The target is TssQ, from Gammaproteobacteria.

Target sequence: MANLIYLTLEGQQQGLISRGCGTLDSIGNRYQLGKENAIFVTELNFSVSRTQNLAHQPIEFTKLIDKSSPLLLVAVSNNEILSLVFDYYRTAQNGGIEKYFTVKLNEASIIDYSHQCPNNILRNDIDPEEQLTVRYRDITTSQIMAGTSGYSISDENVF

Starting minibinder sequence: SAGLERFRRLVRDAFNDPDNEELADEVYEEGIRLFKEKARGVLSEEEYEEHARIWERGMRRARRNIRRIQRRRRARRRDDDDDN

Folding the sequences together gives this model.
Amino acid sequence: MANLIYLTLEGQQQGLISRGCGTLDSIGNRYQLGKENAIFVTELNFSVSRTQNLAHQPIEFTKLIDKSSPLLLVAVSNNEILSLVFDYYRTAQNGGIEKYFTVKLNEASIIDYSHQCPNNILRNDIDPEEQLTVRYRDITTSQIMAGTSGYSISDENVF
Amino acid sequence: SAGLERFRRLVRDAFNDPDNEELADEVYEEGIRLFKEKARGVLSEEEYEEHARIWERGMRRARRNIRRIQRRRRARRRDDDDDN
């Protein structure tokens, strides 16, 4: 149900990997003001379970090819430890863009990287994308409401 | 693919042999070759050139990062040697 997802990605070896990824010279016409140092995520897949041990469930996400792509290849090759923050945005009722959900992964690493090019049969409608699978030690999810009322969500295995 | 496997091997070699600064250049060249292989025939000529520029800029940054990591590892090794 996410409409727009932006990723801030920091590596212990390479620093801010998402730096400059949301600029015009990186993603072209998909540039959005204020997201210059974030990666545009086209799909994010993870599941929440009733068990306490969600930290062992890998997360998969898909992104456009951008300036981070070579850095991510280096990170997967070196098993670099990463920090990932996914911010979800939607159109607010007043027509603006509002952040409403955040997923943060700590002490993460890329365990799979694949490059996806569109099939010639599908031809004009699909841009080249990358799919990454990430393991992590910690995951924190937050719903963001007016004020702070939705701030703390079950990092305590509630439910 | 054989290209992706070679790229990953070059990166690991560069980190394991920090004195060999040519390995960072080899990673750069292999990364450029890998992009050309994956993108050829998929993008229009204009889209290909735009994405090639983006990838090349990223590869320059990757090369710079590898060199920085190599320098760090050399410095740590020298500290270990100078302890006696």
């Amino acid at each position: 149900m996410a409409n727009l997802i932006y990723l801030t990605l920091e590596g212990q070896q390479q620093g801010l990997i998402s730096r400059g990824c949301g600029t015009l010279d990186s993603i072209g016409n998909r540039y959005q003001l204020g997201k210059e140092n974030a990666i545009f995520v086209t799909e994010l897949n993870f599941s929440v379970s009733r068990t306490q041990n969600l930290a062992h469930q890998p997360i998969e996400f898909t992104k456009l090819i951008d300036k981070s792509s070579p850095l991510l290849l280096v990170a997967v090759s070196n098993n670099e430890i990463l920090s990932l923050v996914f911010d979800y945005y939607r159109t607010a009722q007043n027509g603006g863009i509002e952040k409403y959900f955040t997923v943060k992964l700590n002490e993460a690493s890329i365990i799979d990287y694949s490059h996806q090019c569109p099939n010639n049969i599908l031809r004009n409608d699909i841009d080249p994308e990358e799919q990454l699978t990430v393991r992590y030690r910690d995951i924190t999810t937050s719903q963001i409401m007016a004020g702070t009322s939705g701030y703390s969500i079950s990092d305590e295995n509630v439910f | 693919s054989a290209g992706l496997e070679r790229f990953r091997r070059l990166v690991r070699d560069a980190f394991n042999d920090p004195d060999n600064e040519e390995l960072a250049d080899e990673v750069y060249e292999e990364g450029i070759r890998l992009f050309k292989e994956k993108a050829r025939g998929v993008l229009s000529e204009e889209e290909y050139e735009e994405h090639a520029r983006i990838w090349e800029r990223g590869m320059r940054r990757a090369r710079r990062n590898i060199r920085r990591i190599q320098r760090r590892r050399r410095a740590r090794r020298r500290d270990d040697d100078d302890d006696n």

All structures and binding outcomes described here were computed, and none was measured in an experiment.

## Mutant 1: p.Phe15Lys

The substitution p.Phe15Lys was predicted to be severely damaging relative to the starting design. Phe15, in the binder's first helix, had rested against target Asn78. With lysine there, the binder could not be placed reliably on the target. A flexible, charged chain is probably a poor replacement for the broad face of an aromatic ring. The starting design remained the current lead.

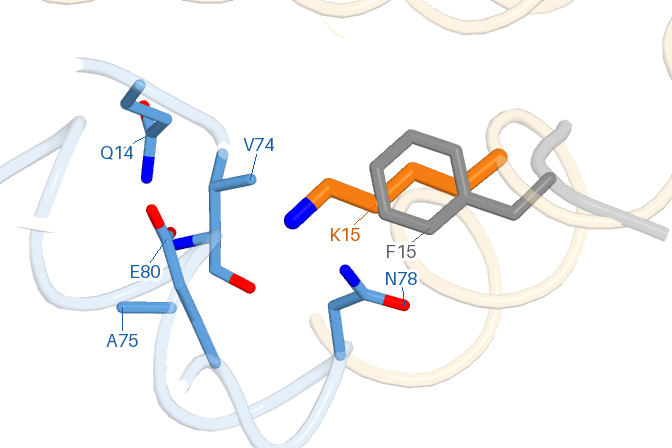
Binder p.Phe15Lys laid onto the earlier pose near target Val74, Asn78 and Glu80, with the old side chain gray, the new one orange and target residues blue. The close-ups each come from a single predicted structure, whose polar contacts are dashed; the text counts only contacts that most of the models share.

## Mutant 2: p.Arg61Glu

With p.Arg61Glu, in the third helix, the binder was predicted to bind more tightly. Arg61 had hydrogen-bonded to the backbone of target Leu16 and Arg19, but this put its positive charge near that of Arg19. Glutamate gave up those bonds, kept the contact with target Leu71 and formed a salt bridge with target Lys67. Trading repulsion for attraction apparently outweighed the lost bonds and the loss of binder Ala62's contact with target Pro70. This mutant became the current lead.

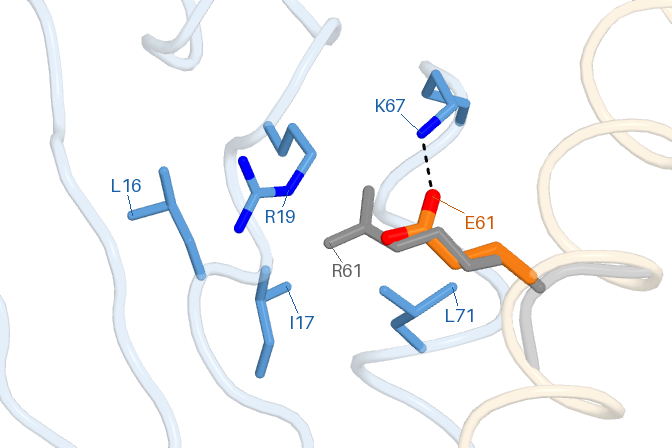
Binder p.Arg61Glu beside target Leu16, Arg19, Lys67 and Leu71.

## Mutant 3: p.Arg12Thr/p.Phe15His

The pair p.Arg12Thr/p.Phe15His underperformed the current lead in silico and was dropped. At binder position 12, arginine and threonine alike only grazed target Ser77. Phe15 had lain against target Val74 and Asn78, whereas the smaller, more polar histidine merely brushed target Gln13 and Asn78. Lost nonpolar contact at position 15 would fit the lysine result too, although the threonine may have contributed.

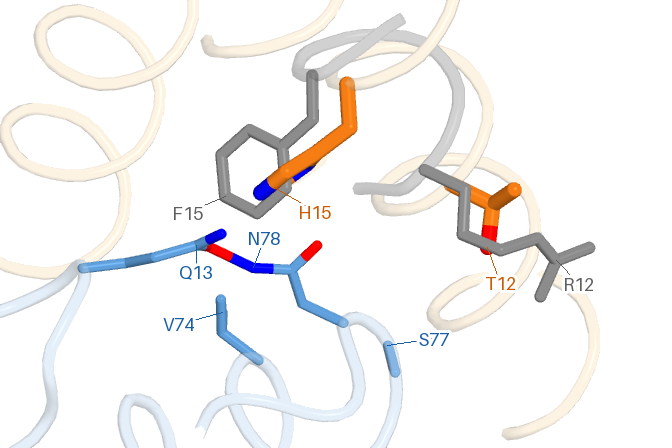
Binder p.Arg12Thr/p.Phe15His with target Gln13, Val74, Ser77 and Asn78.

## Mutant 4: p.Phe7Arg

In the first helix, p.Phe7Arg was predicted to destabilize the complex greatly. Binder Phe7 had made a hydrophobic contact with target Leu73, and the mutant had no dependable docked position. Leucine offers nothing to compensate a charge removed from water, which may explain why arginine fared so poorly. Phe7 was kept.

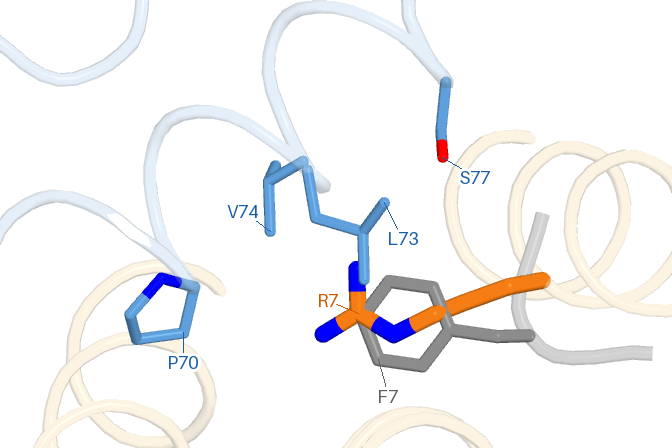
Binder p.Phe7Arg near target Pro70, Leu73, Val74 and Ser77.

## Mutant 5: p.Gly58Ile

The substitution p.Gly58Ile was predicted to be very harmful and was discarded. Gly58, in the binder's third helix, had made only glancing contact with target Lys67, Pro70 and Leu71, and isoleucine left the binding mode unresolved. When even a glycine reaches the target, little room may remain for a side chain. The branched isoleucine probably obstructed the helix's close approach.

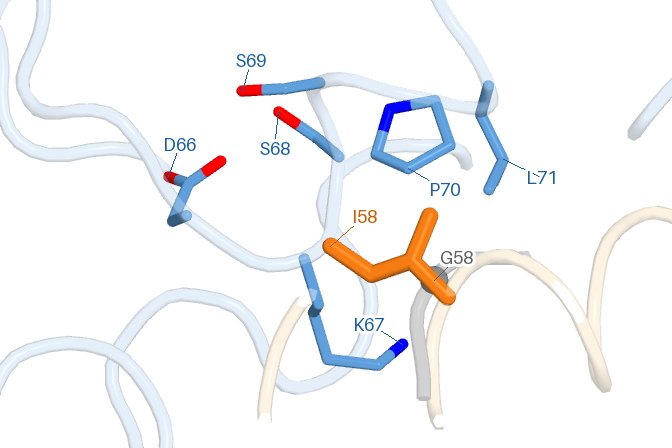
Binder p.Gly58Ile laid onto the earlier pose, facing target Lys67, Pro70 and Leu71.

## Mutant 6: p.Ile54Val/p.Ala62Val

Together, the third-helix substitutions p.Ile54Val/p.Ala62Val were predicted to be tolerated, with no clear gain. Binder Val54 kept isoleucine's contacts with target Ser26, Asp66 and Lys67. Ala62 had skimmed target Leu71 and Val74, while Val62 settled against both and against Pro70. Binder Phe15 also reached target Gln13. The added contacts brought no net benefit, though opposing effects of the two valines could have cancelled. The current lead was unchanged.

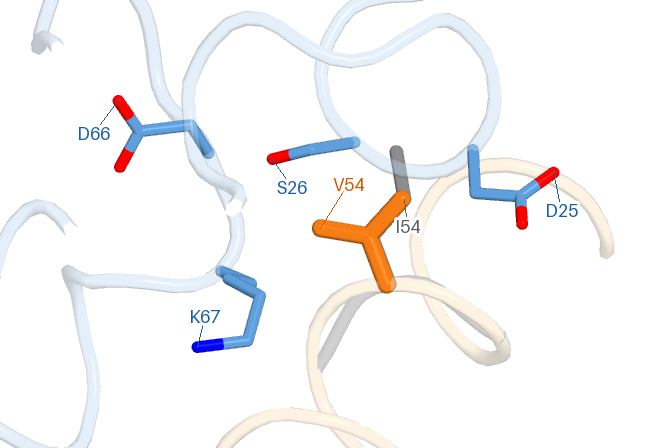
Binder p.Ile54Val with target Ser26, Asp66 and Lys67.

## Mutant 7: p.Glu61Arg/p.Ile69Ala

A binder carrying p.Glu61Arg/p.Ile69Ala was predicted to bind far more weakly, and neither substitution was kept. Restoring Arg61 recovered the hydrogen bonds to the target backbone, but removed the salt bridge with target Lys67 and brought back the like charge near Arg19. Farther along the helix, Ala69 lost isoleucine's contact with target Gln13. Binder Val11, Phe15 and His51 also changed partners, the first two leaving target Val74. Arginine had already been the poorer choice at position 61, so the large drop suggests an added cost from alanine, which was not tested alone.

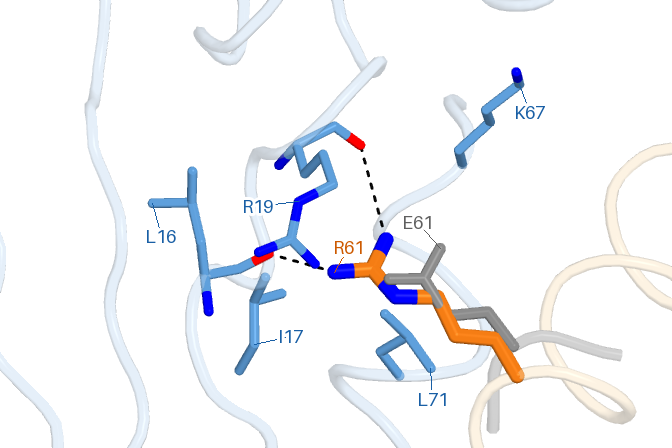
Binder p.Glu61Arg with target Leu16, Arg19, Lys67 and Leu71.

## Mutant 8: p.Arg68Asn

On its own, p.Arg68Asn underperformed by a wide margin in silico. Arg68, in the binder's third helix, had donated a hydrogen bond to the backbone of target Gln14, while asparagine made no lasting contact. Asparagine is also shorter, uncharged and less suited to a helix, so the missing bond need not be the whole explanation. The current lead retained Arg68.

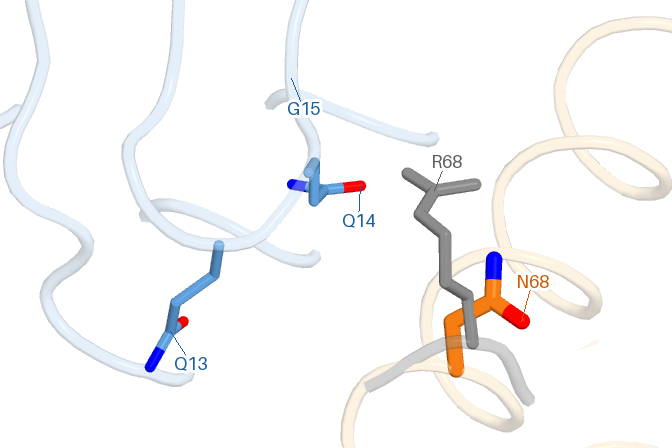
Binder p.Arg68Asn beside target Gln13, Gln14 and Gly15.

## Mutant 9: p.Val11Arg/p.Leu43Phe

The combination p.Val11Arg/p.Leu43Phe was predicted to be highly damaging and was set aside. No trustworthy arrangement of the complex emerged. Binder Val11 had nestled against target Val74 and Ser77, whereas Leu43, in a binder loop, had no steady target partner in the current lead. A long, charged residue at the snug position 11 is the likelier cause, but an effect of the loop phenylalanine cannot be excluded.

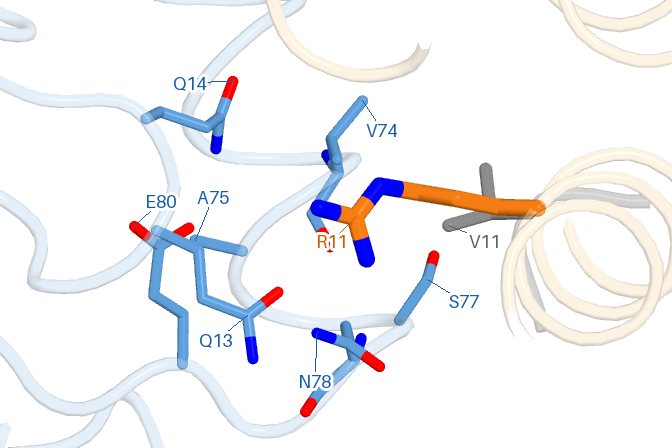
Binder p.Val11Arg laid onto the earlier pose near target Val74, Ser77 and Asn78.

## Mutant 10: p.Glu47Ala/p.Glu50Arg

Early in the third helix, p.Glu47Ala/p.Glu50Arg was predicted to be advantageous. Neither binder glutamate had held a steady target contact in the current lead. Ala47 made none either, and Arg50 only just reached target Asp127. Direct contacts therefore explain little, but charges also act at a distance. Removing two acids and adding a base probably suited the neighborhood of Asp127, which Glu47 had approached in the starting design. Both substitutions entered the current lead.

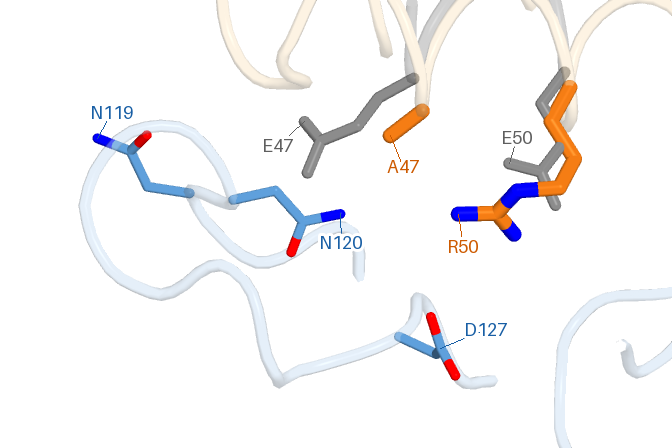
Binder p.Glu47Ala/p.Glu50Arg near target Asn119, Asn120 and Asp127.

## Mutant 11: p.Ile54Val/p.Arg72Leu

The substitutions p.Ile54Val/p.Arg72Leu were predicted to be harmful and were not carried forward. Binder Val54 preserved the contacts with target Asp66 and Lys67. Arg72 had hydrogen-bonded to the backbone of target Gln13, which a leucine side chain cannot do, and Leu72 found no stable partner. Binder Arg68 picked up a bond to that backbone and Phe7 reached target Val74, evidently without making up the loss. Because Val54 had been tolerated in another pairing, suspicion falls mainly on Leu72.

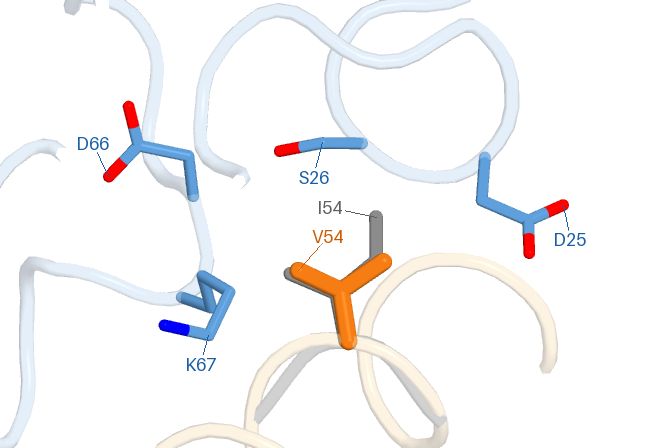
Binder p.Ile54Val near target Asp25, Ser26, Asp66 and Lys67.

## Mutant 12: p.Arg8Phe/p.Arg57Glu

The double substitution p.Arg8Phe/p.Arg57Glu was predicted to stabilize the complex, and this mutant became the current lead. Binder Arg8 had leaned on target Ser77, whereas Phe8 spread across Leu73, Val76 and Ser77, and binder Leu4 also met Leu73. In the third helix, Arg57 had only skirted target Asp25. Glu57 instead lay against target Lys67 and formed a salt bridge with it, while binder Glu61 lost its own. Since that bridge simply changed hands, wider hydrophobic coverage is an appealing explanation, but the two substitutions were not separated.

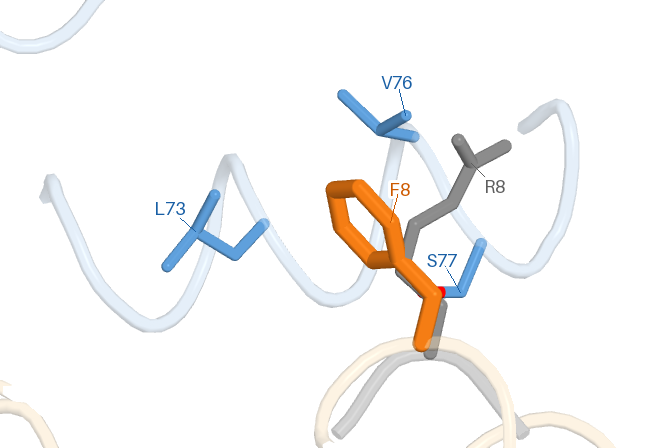
Binder p.Arg8Phe against target Leu73, Val76 and Ser77.

## Mutant 13: p.Ser44Pro

In the loop before the third helix, p.Ser44Pro was predicted to be harmless, though not helpful. Binder Ser44 had hydrogen-bonded to target Asn124, and proline made no persistent contact. That bond may be worth little, as is common where water competes for polar groups. The current lead kept serine.

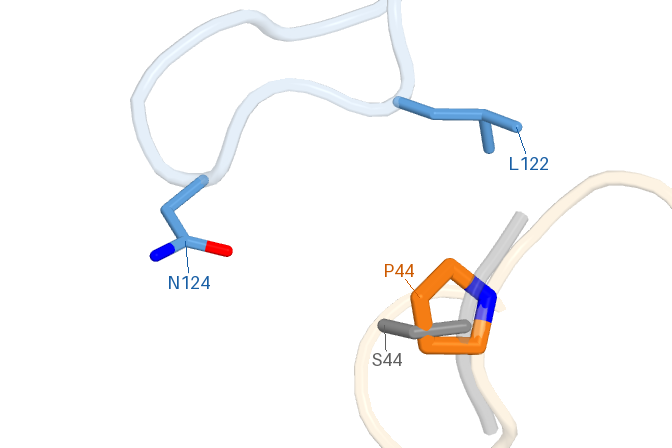
Binder p.Ser44Pro near target Leu122 and Asn124.

## Mutant 14: p.Ala62Trp

With p.Ala62Trp, the binder was predicted to bind much more weakly, so alanine stayed. Binder Ala62 had sat against target Pro70, and the tryptophan mutant found no well-defined placement. Valine had fitted here in mutant 6, which suggests room for a modest side chain but not for a bulky double ring.

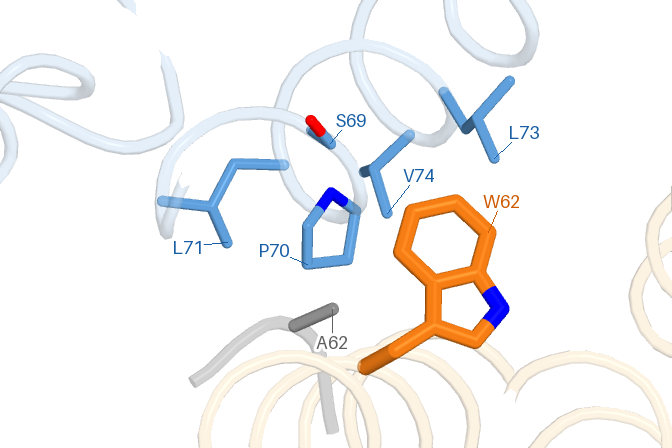
Binder p.Ala62Trp near target Pro70, Leu71, Leu73 and Val74.

## Mutant 15: p.Phe8His/p.Arg68Lys

The pair p.Phe8His/p.Arg68Lys performed about as well as the current lead in silico and did not replace it. Binder His8 lost phenylalanine's contact with target Leu73, but stayed against Val76 and Ser77 and hydrogen-bonded to the latter. Binder Phe7 gained target Val74. Lys68 lost the bond to the target Gln14 backbone, as asparagine had, yet no comparable penalty appeared. A long, positive side chain may matter more there than the bond itself, unless His8 masked a cost.

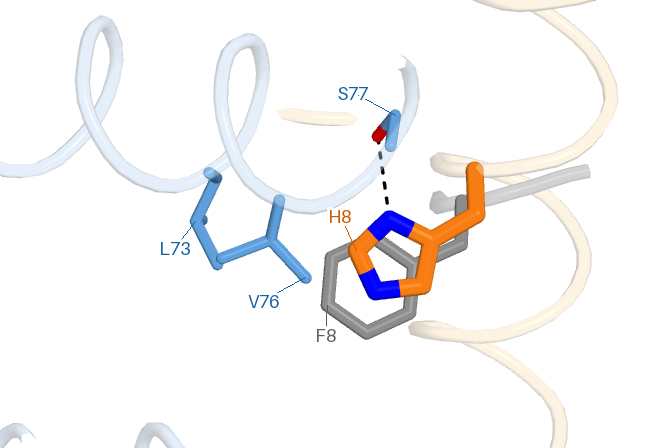
Binder p.Phe8His with target Leu73, Val76 and Ser77.

## Mutant 16: p.Ser44Gly

The loop substitution p.Ser44Gly was predicted to be neutral and was not adopted. Serine's hydrogen bond to target Asn124 gave way to a backbone-to-backbone bond with target Arg123. Binder Val42 made a similar bond, and binder Glu46 and Ala47 formed backbone hydrogen bonds with Asn124. Glycine's flexibility may have allowed these contacts while making the loop costlier to order. As with proline, changing the bonds here made little difference.

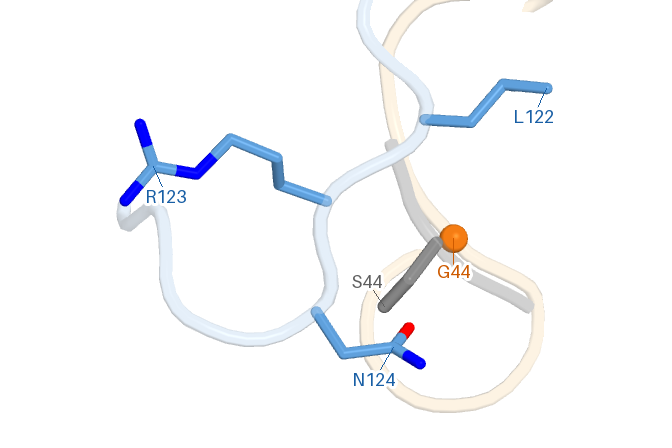
Binder p.Ser44Gly beside target Leu122, Arg123 and Asn124.

## What the predictions favor

The best design overall was mutant 12, carrying p.Arg8Phe/p.Glu47Ala/p.Glu50Arg/p.Arg57Glu/p.Arg61Glu. It far outperformed the starting design in silico, and its interface was modelled with confidence.

Final minibinder sequence: SAGLERFFRLVRDAFNDPDNEELADEVYEEGIRLFKEKARGVLSEEAYERHARIWEEGMREARRNIRRIQRRRRARRRDDDDDN

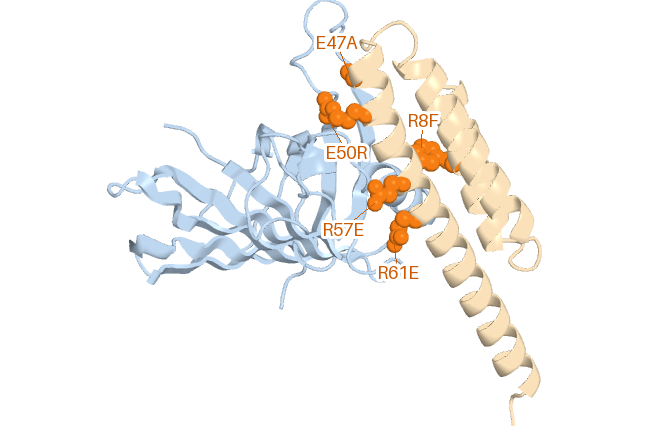
The final complex, with the target pale blue, the binder pale orange and side chains that differ from the start as orange spheres.

The predictions favor nonpolar coverage of the target helix from Pro70 to Asn78. Binder Phe7, Val11 and Phe15 supplied it along with Leu4, Trp55, Met59 and Ile66, although the last four were never varied. Position 8 accepted either a phenylalanine or a histidine ring. Near target Pro70, the binder is best kept small, with glycine at 58 and alanine or valine at 62, while position 54 took isoleucine or valine.

Around this core, the predictions favor matched charges. That means glutamates at binder positions 57 and 61 near target Lys67, and basic residues facing the target's acids: in the final model, binder Arg50 formed a salt bridge with Asp127 and Arg53 with Asp25. Beside target Gln13 and Gln14, the preferred binder residues were arginine or lysine at 68, probably isoleucine at 69, and probably arginine at 72. Loop position 44 was permissive.

The changes to avoid are positive charge at binder positions 7, 15, 61 and probably 11, bulk at 58 or 62, and a short, neutral residue such as asparagine at 68.